Client: How does an antibody grip a site that mixes exposed backbone, charged side chains and small hydrophobic patches? The target is a putative toxin-antitoxin system toxin component of the PIN family, from Mucilaginibacter.

Target sequence: MTIVLDCNIWLSLAISRQTNFLYQLQKSGINVATCQDLFEELSNVLSRSKFKKYFSDVDIKNLLDIYNLITNTYHISKIERVVSDKKDNYLFALSKMAKADYFITGDKLLLQVNKYELTLMVTLSDFKKIVAANF

Starting antibody Fv: VH: EVQLQQSGAELVKPGSSVKISCKTSGDTDTNLRMNWVKQSHGKSLEWIGNINPKTGDTRYNQKFKGKATLTVDKSSSTAYIQLNSLTSEDSAVYYCARPGTRSAGGAPSGFAYWGQGTTLTVSS VL: DIVMTQSPASLSASVGDTVTITCRASEFVSKLLTWYQQKQGGSPQLLVYAIKFLADAVPSRFSGSGSGTQFSLKINRLQPEDFGTYYCQHFASLPGAFGGGTKLEIK

In silico complex, binder last:
């Protein structure tokens, strides 16, 4: 099984102290796809002052260590326009390149896409149920 | 292509036990659980439980605890259901079933692969 | 446990008809609802997943809809190969429960 986690899902798991779920994905043999654009977005958000009250420098290092441990990086050469918000279209290109089964997001507009190619858009809550039922 | 092949029909007496097999062939997904489903009287479907084919970890519908025991033989890619203390109420068709993924040539959710079913008749 | 109530239990229809089968959950099941088709003498086969997406090779005359606790499977322009029994299933919790089935018979 191959998945894509939206940048905000990585942040949500870190803020809520649920990084054990990320280790569970690796242990279950789930391929967590990423790309350079996603790494840059995550790194930029973690450096912003409004998130410093949630994250110490140690917390950031721990999250990035987990990210590097569990993800597989894909090279994205072409980004098609799927949604009007330009910054989100690379995630669809990643999903297509990696042949992702699921794209996990909390973004209502991305969830309204519902399915892109063979990739199903789901919330973190629904994805946790899928993992619990099938792994 | 993934295929699930079950053992043949069983005719048994009340109070006995039976073991039904389900062999996976083709490209197998590594950690997806094998599910077992009971179909009584050619109509209602009931989920019995599932088993992780790599670890042997089991989950059961509470209704079937004590009745059913799920096992795997990792070396032969074969899952088993054993049914104990058989009564006429255990007479049914039993299926193994598994979810699919894009890498396994199936849909990303639901049971994309089903065995052909094994008819169990418990008769005195 | 979440109970799935499926209706009608049986349905007689003619080739070319449009029919609708419903499934009601006792609790909220989100997107995690699946439909199966079982032809006589065969195993159940995946028909619709995640409420409305057709499994591979399923004709577009099938459509799924619904949300929360109420779901429907619609079959337009019934064909001879569509007769059989239809089941819903949720995956919102364990055990993932099946509906009681709807037997679709030729009139």
């Amino acid at each position: 099984m191959t998945i894509v986690l939206d940048c905000n899902i990585w942040l949500s798991l870190a803020i809520s102290r649920q990084t054990n779920f990320l280790y569970q994905l690796q242990k279950s043999g789930i391929n967590v796809a990423t790309c350079q654009d996603l790494f840059e977005e995550l790194s930029n958000v973690l450096s912003r002052s409004k998130f410093k009250k949630y994250f110490s420098d140690v917390d950031i290092k721990n999250l990035l260590d987990i990210y590097n441990l569990i993800t597989n990086t894909y090279h994205i050469s072409k980004i098609e326009r799927v949604v009007s918000d330009k910054k989100d279209n690379y995630l669809f290109a990643l999903s297509k390149m990696a042949k992702a089964d699921y794209f996990i997001t909390g973004d209502k507009l991305l969830l309204q896409v519902n399915k892109y190619e063979l990739t199903l858009m789901v919330t973190l809550s629904d994805f946790k149920k899928i993992v619990a039922a099938n792994f | 292509e993934v295929q699930l092949q079950q053992s043949g029909a069983e005719l048994v007496k009340p109070g006995s036990s039976v073991k039904i097999s389900c062999k996976t062939s083709g490209d197998t997904d590594t950690n997806l659980r094998m599910n077992w489903v009971k179909q009584s009287h050619g109509k209602s479907l009931e989920w019995i439980g599932n088993i992780n084919p790599k670890t042997g970890d089991t989950r059961y519908n509470q209704k079937f605890k004590g009745k059913a025991t799920l096992t795997v033989d990792k070396s032969s890619s074969t899952a088993y259901i054993q049914l104990n203390s058989l009564t006429s109420e255990d007479s049914a068709v039993y299926y193994c079933a598994r979810p699919g993924t894009r890498s396994a040539g199936g849909a990303p959710s639901g049971f994309a692969y089903w065995g052909q079913g094994t008819t169990l008749t418990v008769s005195s | 446990d979440i109970v799935m109530t499926q209706s009608p239990a049986s349905l007689s229809a003619s080739v070319g008809d449009t029919v609708t089968i419903t499934c009601r959950a006792s609790e909220f099941v989100s997107k995690l609802l699946t439909w199966y088709q079982q032809k006589q003498g065969g195993s159940p086969q995946l028909l619709v997943y995640a409420i409305k997406f057709l499994a591979d090779a399923v004709p577009s005359r099938f459509s799924g809809s619904g949300s929360g606790t109420q779901f429907s499977l619609k079959i337009n322009r019934l064909q001879p190969e569509d007769f059989g029994t239809y089941y819903c299933q949720h995956f919102a919790s364990l055990p993932g429960a099946f509906g009681g089935g709807t037997k679709l018979e030729i009139k």

Consultant: Polar groups that give up water need new partners, while hydrophobic patches need side chains of matching shape. Every structure and outcome here is a computational prediction, untested by experiment.

Numbering runs sequentially along each chain. The heavy chain meets the end of the target sequence, A132 to F135, and its CDR-H3 loop reaches target K99 to Y102. The light chain covers target N114, K115, L120 and the helix bearing D126. Each trial is compared with the reference, the best design so far.

Client: What happens in the first trial, heavy-chain R33H/R102K?

Consultant: The modelled interface deteriorates sharply. In the reference, heavy-chain R33 hydrogen-bonds to the backbone of target N134 and F135, while heavy-chain R102 lies against target K99 and L118 and bonds to A100 and D101. The variant yields no reliable bound arrangement, so its contacts cannot be read, and neither edit can be singled out.

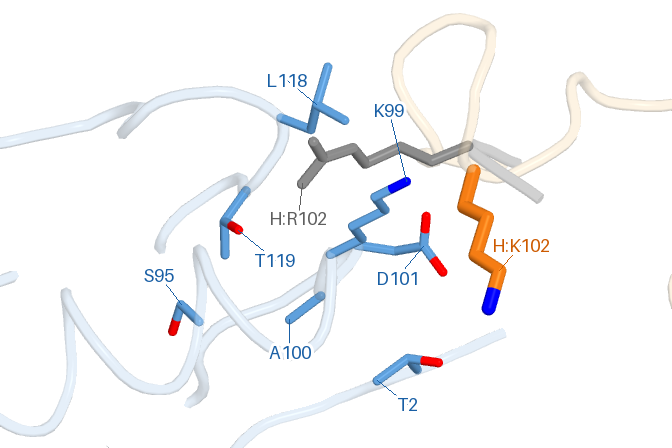
Heavy-chain R102K near target K99, A100, D101 and L118, with the old side chain gray, the new one orange and target residues blue. These views use one predicted model apiece and draw its polar contacts as dashes; a bond that most other predictions lack is treated as absent in the text.

Client: And heavy-chain N31Q with light-chain F53N?

Consultant: This pair is predicted to boost binding. In CDR-H1, the longer glutamine keeps the asparagine's contacts with target S28 and F135 and adds a hydrogen bond to the K27 backbone. In CDR-L2, phenylalanine rested against target N114, K115 and L120; asparagine instead hydrogen-bonds to N114, which light-chain K52 now also touches. Heavy-chain T101 loses target M1. Both amides plausibly suit their polar surroundings, though their contributions cannot be separated. Both enter the reference.

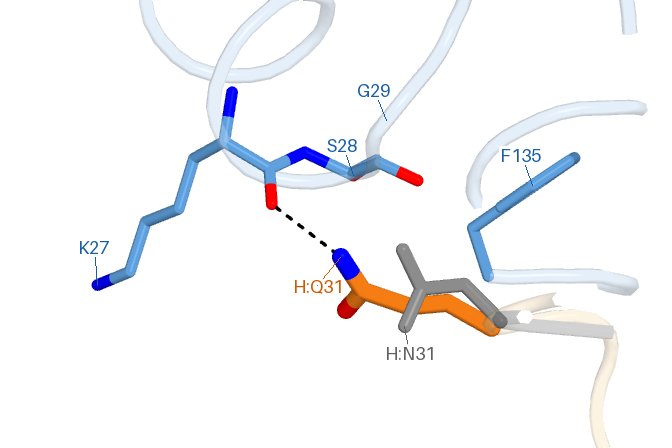
Heavy-chain N31Q beside target K27, S28, G29 and F135.

Client: What about light-chain L32D/Y49R?

Consultant: Predicted binding is greatly diminished. The CDR-L1 leucine nestled against target D126, K129 and I130, and aspartate holds none of them. The framework tyrosine only grazed target K115, whereas arginine bonds to the L118 backbone and meets L120, which light-chain A50 loses. Putting a carboxylate near target D126 and I130 may be costly, but the arginine could also be responsible.

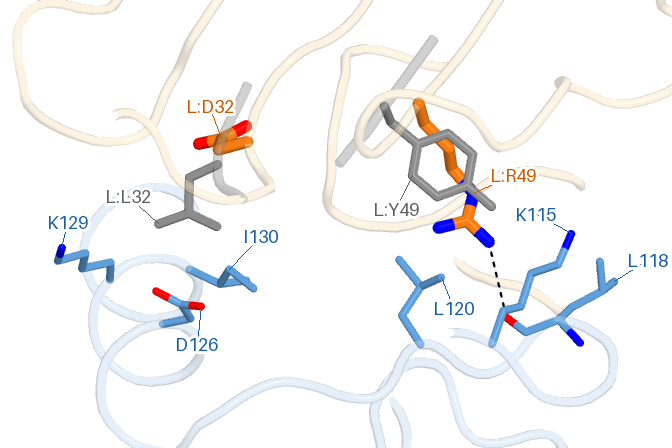
Light-chain L32D/Y49R with target K115, L118, L120, D126, K129 and I130.

Client: How does heavy-chain P99K fare?

Consultant: There is a large deterioration in the modelled interface. Lysine touches target N134 just as proline did, and light-chain L94 even gains contact with target A133, so the contacts do not explain it. Proline may help shape the base of CDR-H3, or the space may suit a long, charged side chain poorly.

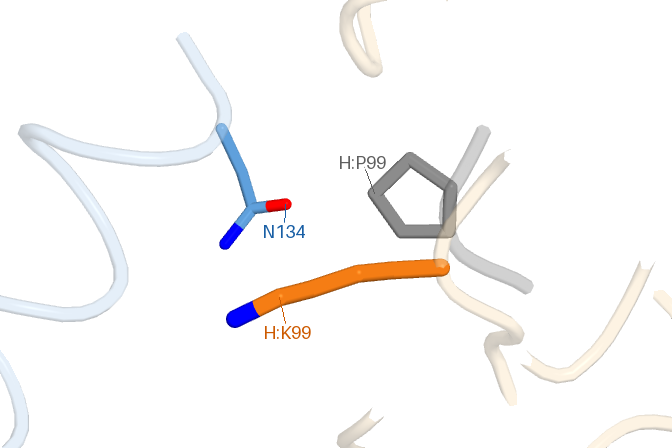
Heavy-chain P99K next to target N134.

Client: Suppose we take heavy-chain R59T with light-chain Y49P.

Consultant: The modelled interface deteriorates. Threonine drops the CDR-H2 arginine's hydrogen bond to the target A132 backbone, and proline loses the tyrosine's faint touch on target K115. Heavy-chain R102 also loses bonds to target D101 and T119, and light-chain A50 leaves target L120. Proline might distort the framework, but either edit could contribute.

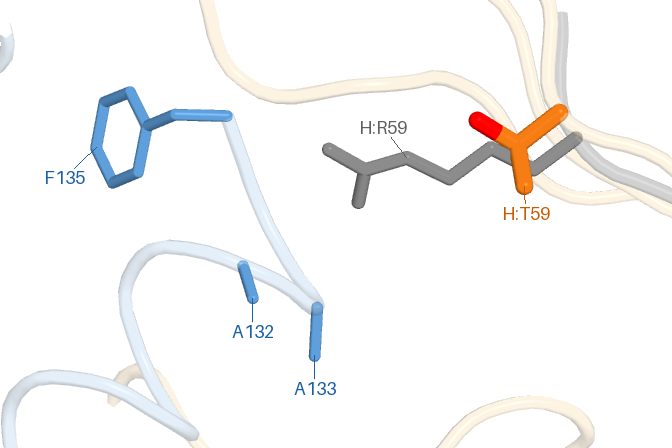
Heavy-chain R59T near target A132, A133 and F135.

Client: What does heavy-chain A104D do?

Consultant: It is predicted to boost binding, and it joins the reference. Neither alanine nor aspartate makes lasting contact with the target from this CDR-H3 position. Nearby, however, heavy-chain T101 regains target M1, and heavy-chain R102 settles against target D101. The effect seems indirect, perhaps through the loop's shape or charge balance.

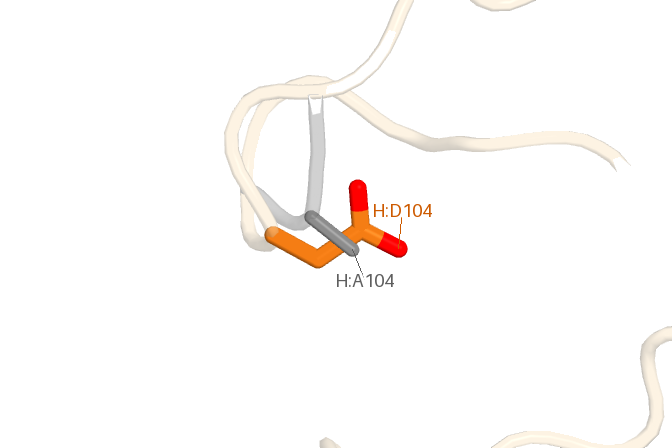
Heavy-chain A104D, with no target residue close enough to be drawn.

Client: And heavy-chain P108R with light-chain N53L?

Consultant: Together they are expected to diminish binding substantially. Proline lay against target D101 and Y102; arginine keeps the backbone bond to Y102 and forms a salt bridge with D101, as heavy-chain R102 now does too. Leucine trades the hydrogen bond with target N114 for contact with K115. Heavy-chain Q31 loses its bond to target K27, and heavy-chain T101 loses M1. The salt bridges apparently cannot offset these losses, whichever edit drives them.

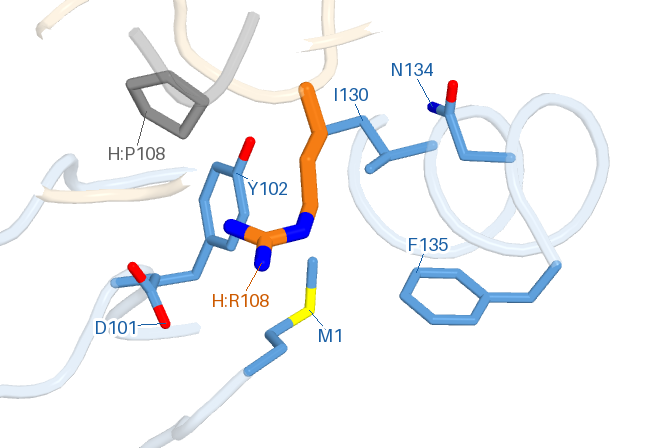
Heavy-chain P108R near target D101 and Y102, with the old binder laid onto the new pose.

Client: What comes of heavy-chain L32I?

Consultant: The modelled interface is essentially unchanged, so the reference keeps leucine. Both side chains sit against target F135. They share size and hydrophobic character, and the different branching seems to be tolerated in this part of CDR-H1.

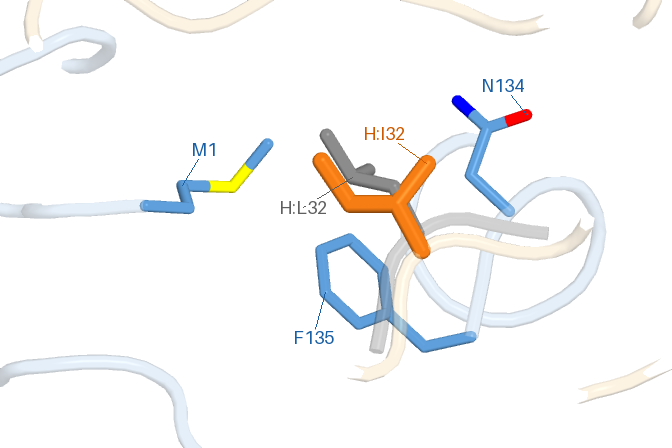
Heavy-chain L32I with target M1, N134 and F135.

Client: How about heavy-chain R59H?

Consultant: Predicted binding holds about level, and arginine stays. It bonds to the backbone of target A132 and F135, whereas histidine merely brushes A132 and A133. Light-chain Y49 gains target L120 and light-chain F91 gains A133, while heavy-chain P99 loses N134 and light-chain L32 loses D126. The arginine's bonds therefore look dispensable, at least when other contacts rearrange.

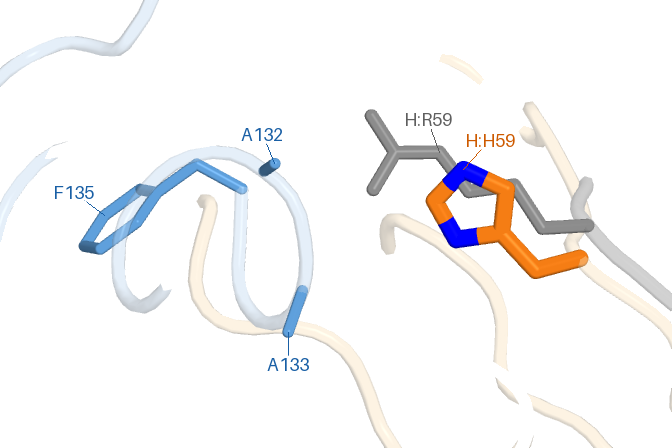
Heavy-chain R59H beside target A132, A133 and F135.

Client: What is the outcome for heavy-chain R33L?

Consultant: The modelled interface deteriorates severely. Leucine preserves the backbone-to-backbone bond with target N134 and still lies against N134 and F135. What disappears is the hydrogen bond to the F135 backbone. Since F135 ends the sequence shown, arginine may be complementing a terminal carboxylate, which leucine cannot do. That would depend on the real protein ending there too.

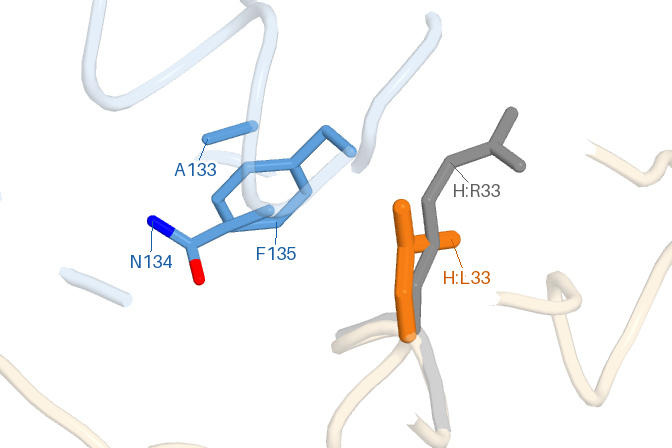
Heavy-chain R33L alongside target A133, N134 and F135.

Client: And heavy-chain L32A?

Consultant: A steep fall in binding is predicted. Leucine rested against target F135, but with alanine no dependable pose emerges. Given that isoleucine is tolerated, hydrophobic bulk probably matters here, either to meet the aromatic ring or to support CDR-H1.

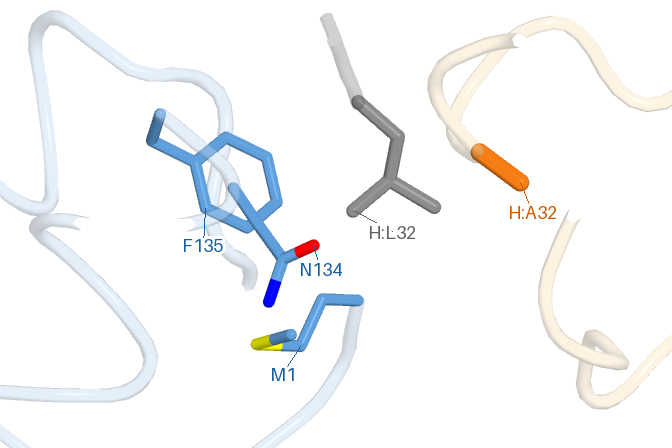
Heavy-chain L32A near target M1, N134 and F135.

Client: What about heavy-chain R59L with light-chain F91I?

Consultant: That combination is predicted to diminish binding. Leucine gives up the arginine's backbone bonds and only skims target A132. In CDR-L3, phenylalanine lightly touched target K129, I130 and A133, and isoleucine retains just the A133 contact. Heavy-chain P99 and T101 lose their target contacts, and light-chain K31 loses its bond to target M121. Because histidine also forfeits the arginine's bonds without evident cost, their loss alone is an unlikely explanation.

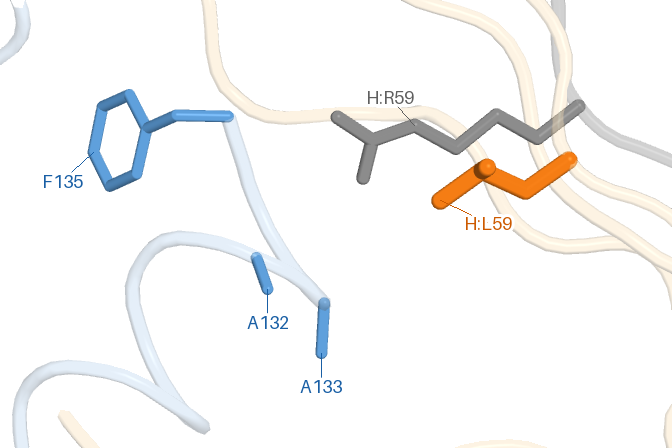
Heavy-chain R59L with target A132, A133 and F135.

Client: How does heavy-chain P99R/S109K turn out?

Consultant: The modelled interface deteriorates markedly. Arginine keeps proline's contact with target N134 and adds a hydrogen bond to it, while lysine, like serine, just grazes target Y102. Despite new bonds elsewhere, heavy-chain Q31 loses target K27, heavy-chain R33 no longer rests against F135, and heavy-chain T101 loses M1. The result echoes P99K, suggesting that long cations fit poorly there, although S109K may share the cost.

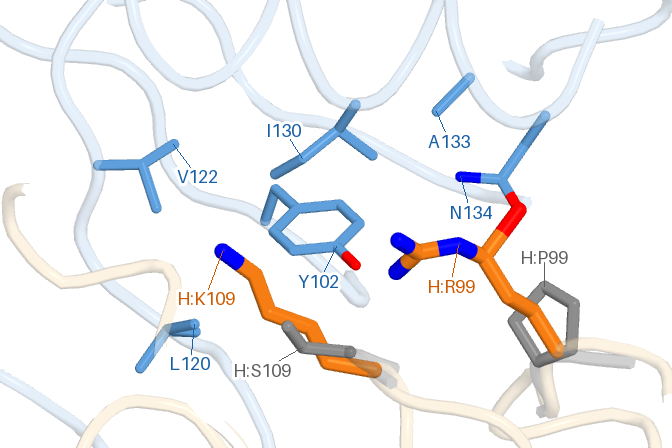
Heavy-chain P99R/S109K with target Y102, L120, I130, A133 and N134.

Client: And heavy-chain R33Y/R102K?

Consultant: Binding is predicted to diminish greatly. Tyrosine keeps the arginine's other contacts with target N134 and F135 but, like leucine, lacks the bond to the F135 backbone. Lysine stays against target K99, D101 and L118 yet loses the bonds to E117 and T119, perhaps because its amine spans fewer partners than a guanidinium group. Every replacement of heavy-chain R33 tried fares badly, so the cost of R102K itself remains unknown.

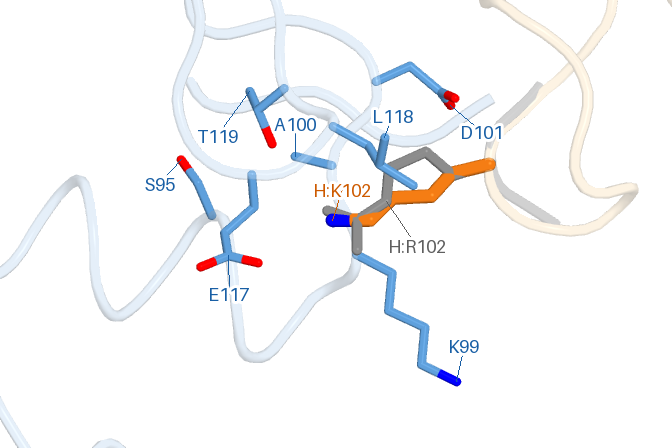
Heavy-chain R102K among target K99, D101, E117, L118 and T119.

Client: What happens with heavy-chain S109G?

Consultant: The modelled interface improves, and glycine enters the reference. Serine made only glancing contact with target Y102, whereas glycine forms a backbone hydrogen bond to it, replacing the one from heavy-chain P108. Heavy-chain Q31 also gains contact with target F135. Glycine's conformational freedom may let CDR-H3 meet this strand residue with less strain.

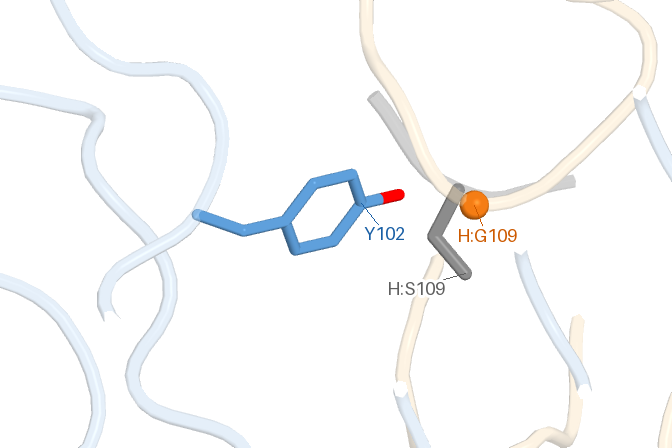
Heavy-chain S109G next to target Y102.

Client: Which design is best overall?

Consultant: The one carrying heavy-chain N31Q/A104D/S109G and light-chain F53N. Its modelled interface is greatly improved over the start and is predicted with confidence.

Final sequence: VH: EVQLQQSGAELVKPGSSVKISCKTSGDTDTQLRMNWVKQSHGKSLEWIGNINPKTGDTRYNQKFKGKATLTVDKSSSTAYIQLNSLTSEDSAVYYCARPGTRSDGGAPGGFAYWGQGTTLTVSS VL: DIVMTQSPASLSASVGDTVTITCRASEFVSKLLTWYQQKQGGSPQLLVYAIKNLADAVPSRFSGSGSGTQFSLKINRLQPEDFGTYYCQHFASLPGAFGGGTKLEIK

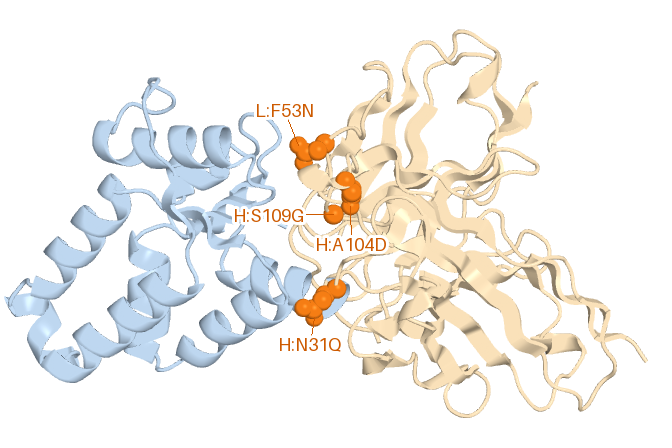
The whole final complex, with the target pale blue, the binder pale orange and side chains that differ from the start as orange spheres.

Client: So what does this target want from a binder?

Consultant: The predictions favor a close grip on target N134 and F135, using arginine at heavy-chain 33, a bulky aliphatic residue at heavy-chain 32 and proline at heavy-chain 99. Heavy-chain 59 accepts arginine or histidine.

In CDR-H3, they favor aspartate at heavy-chain 104, apparently for indirect support, and glycine at heavy-chain 109 for backbone bonding to target Y102. Heavy-chain R102 and P108 and light-chain L32 hold central contacts and seem worth keeping, though none is changed alone. Amides at heavy-chain 31 and light-chain 53 are favored as a pair, facing the target's K27 and S28 backbone and N114, respectively.

The predictions argue against replacing heavy-chain R33, shrinking heavy-chain L32 or putting a long cation at heavy-chain 99. They also caution against trading a snug fit for a new salt bridge or hydrogen bond, since designs that gain one can still fare far worse.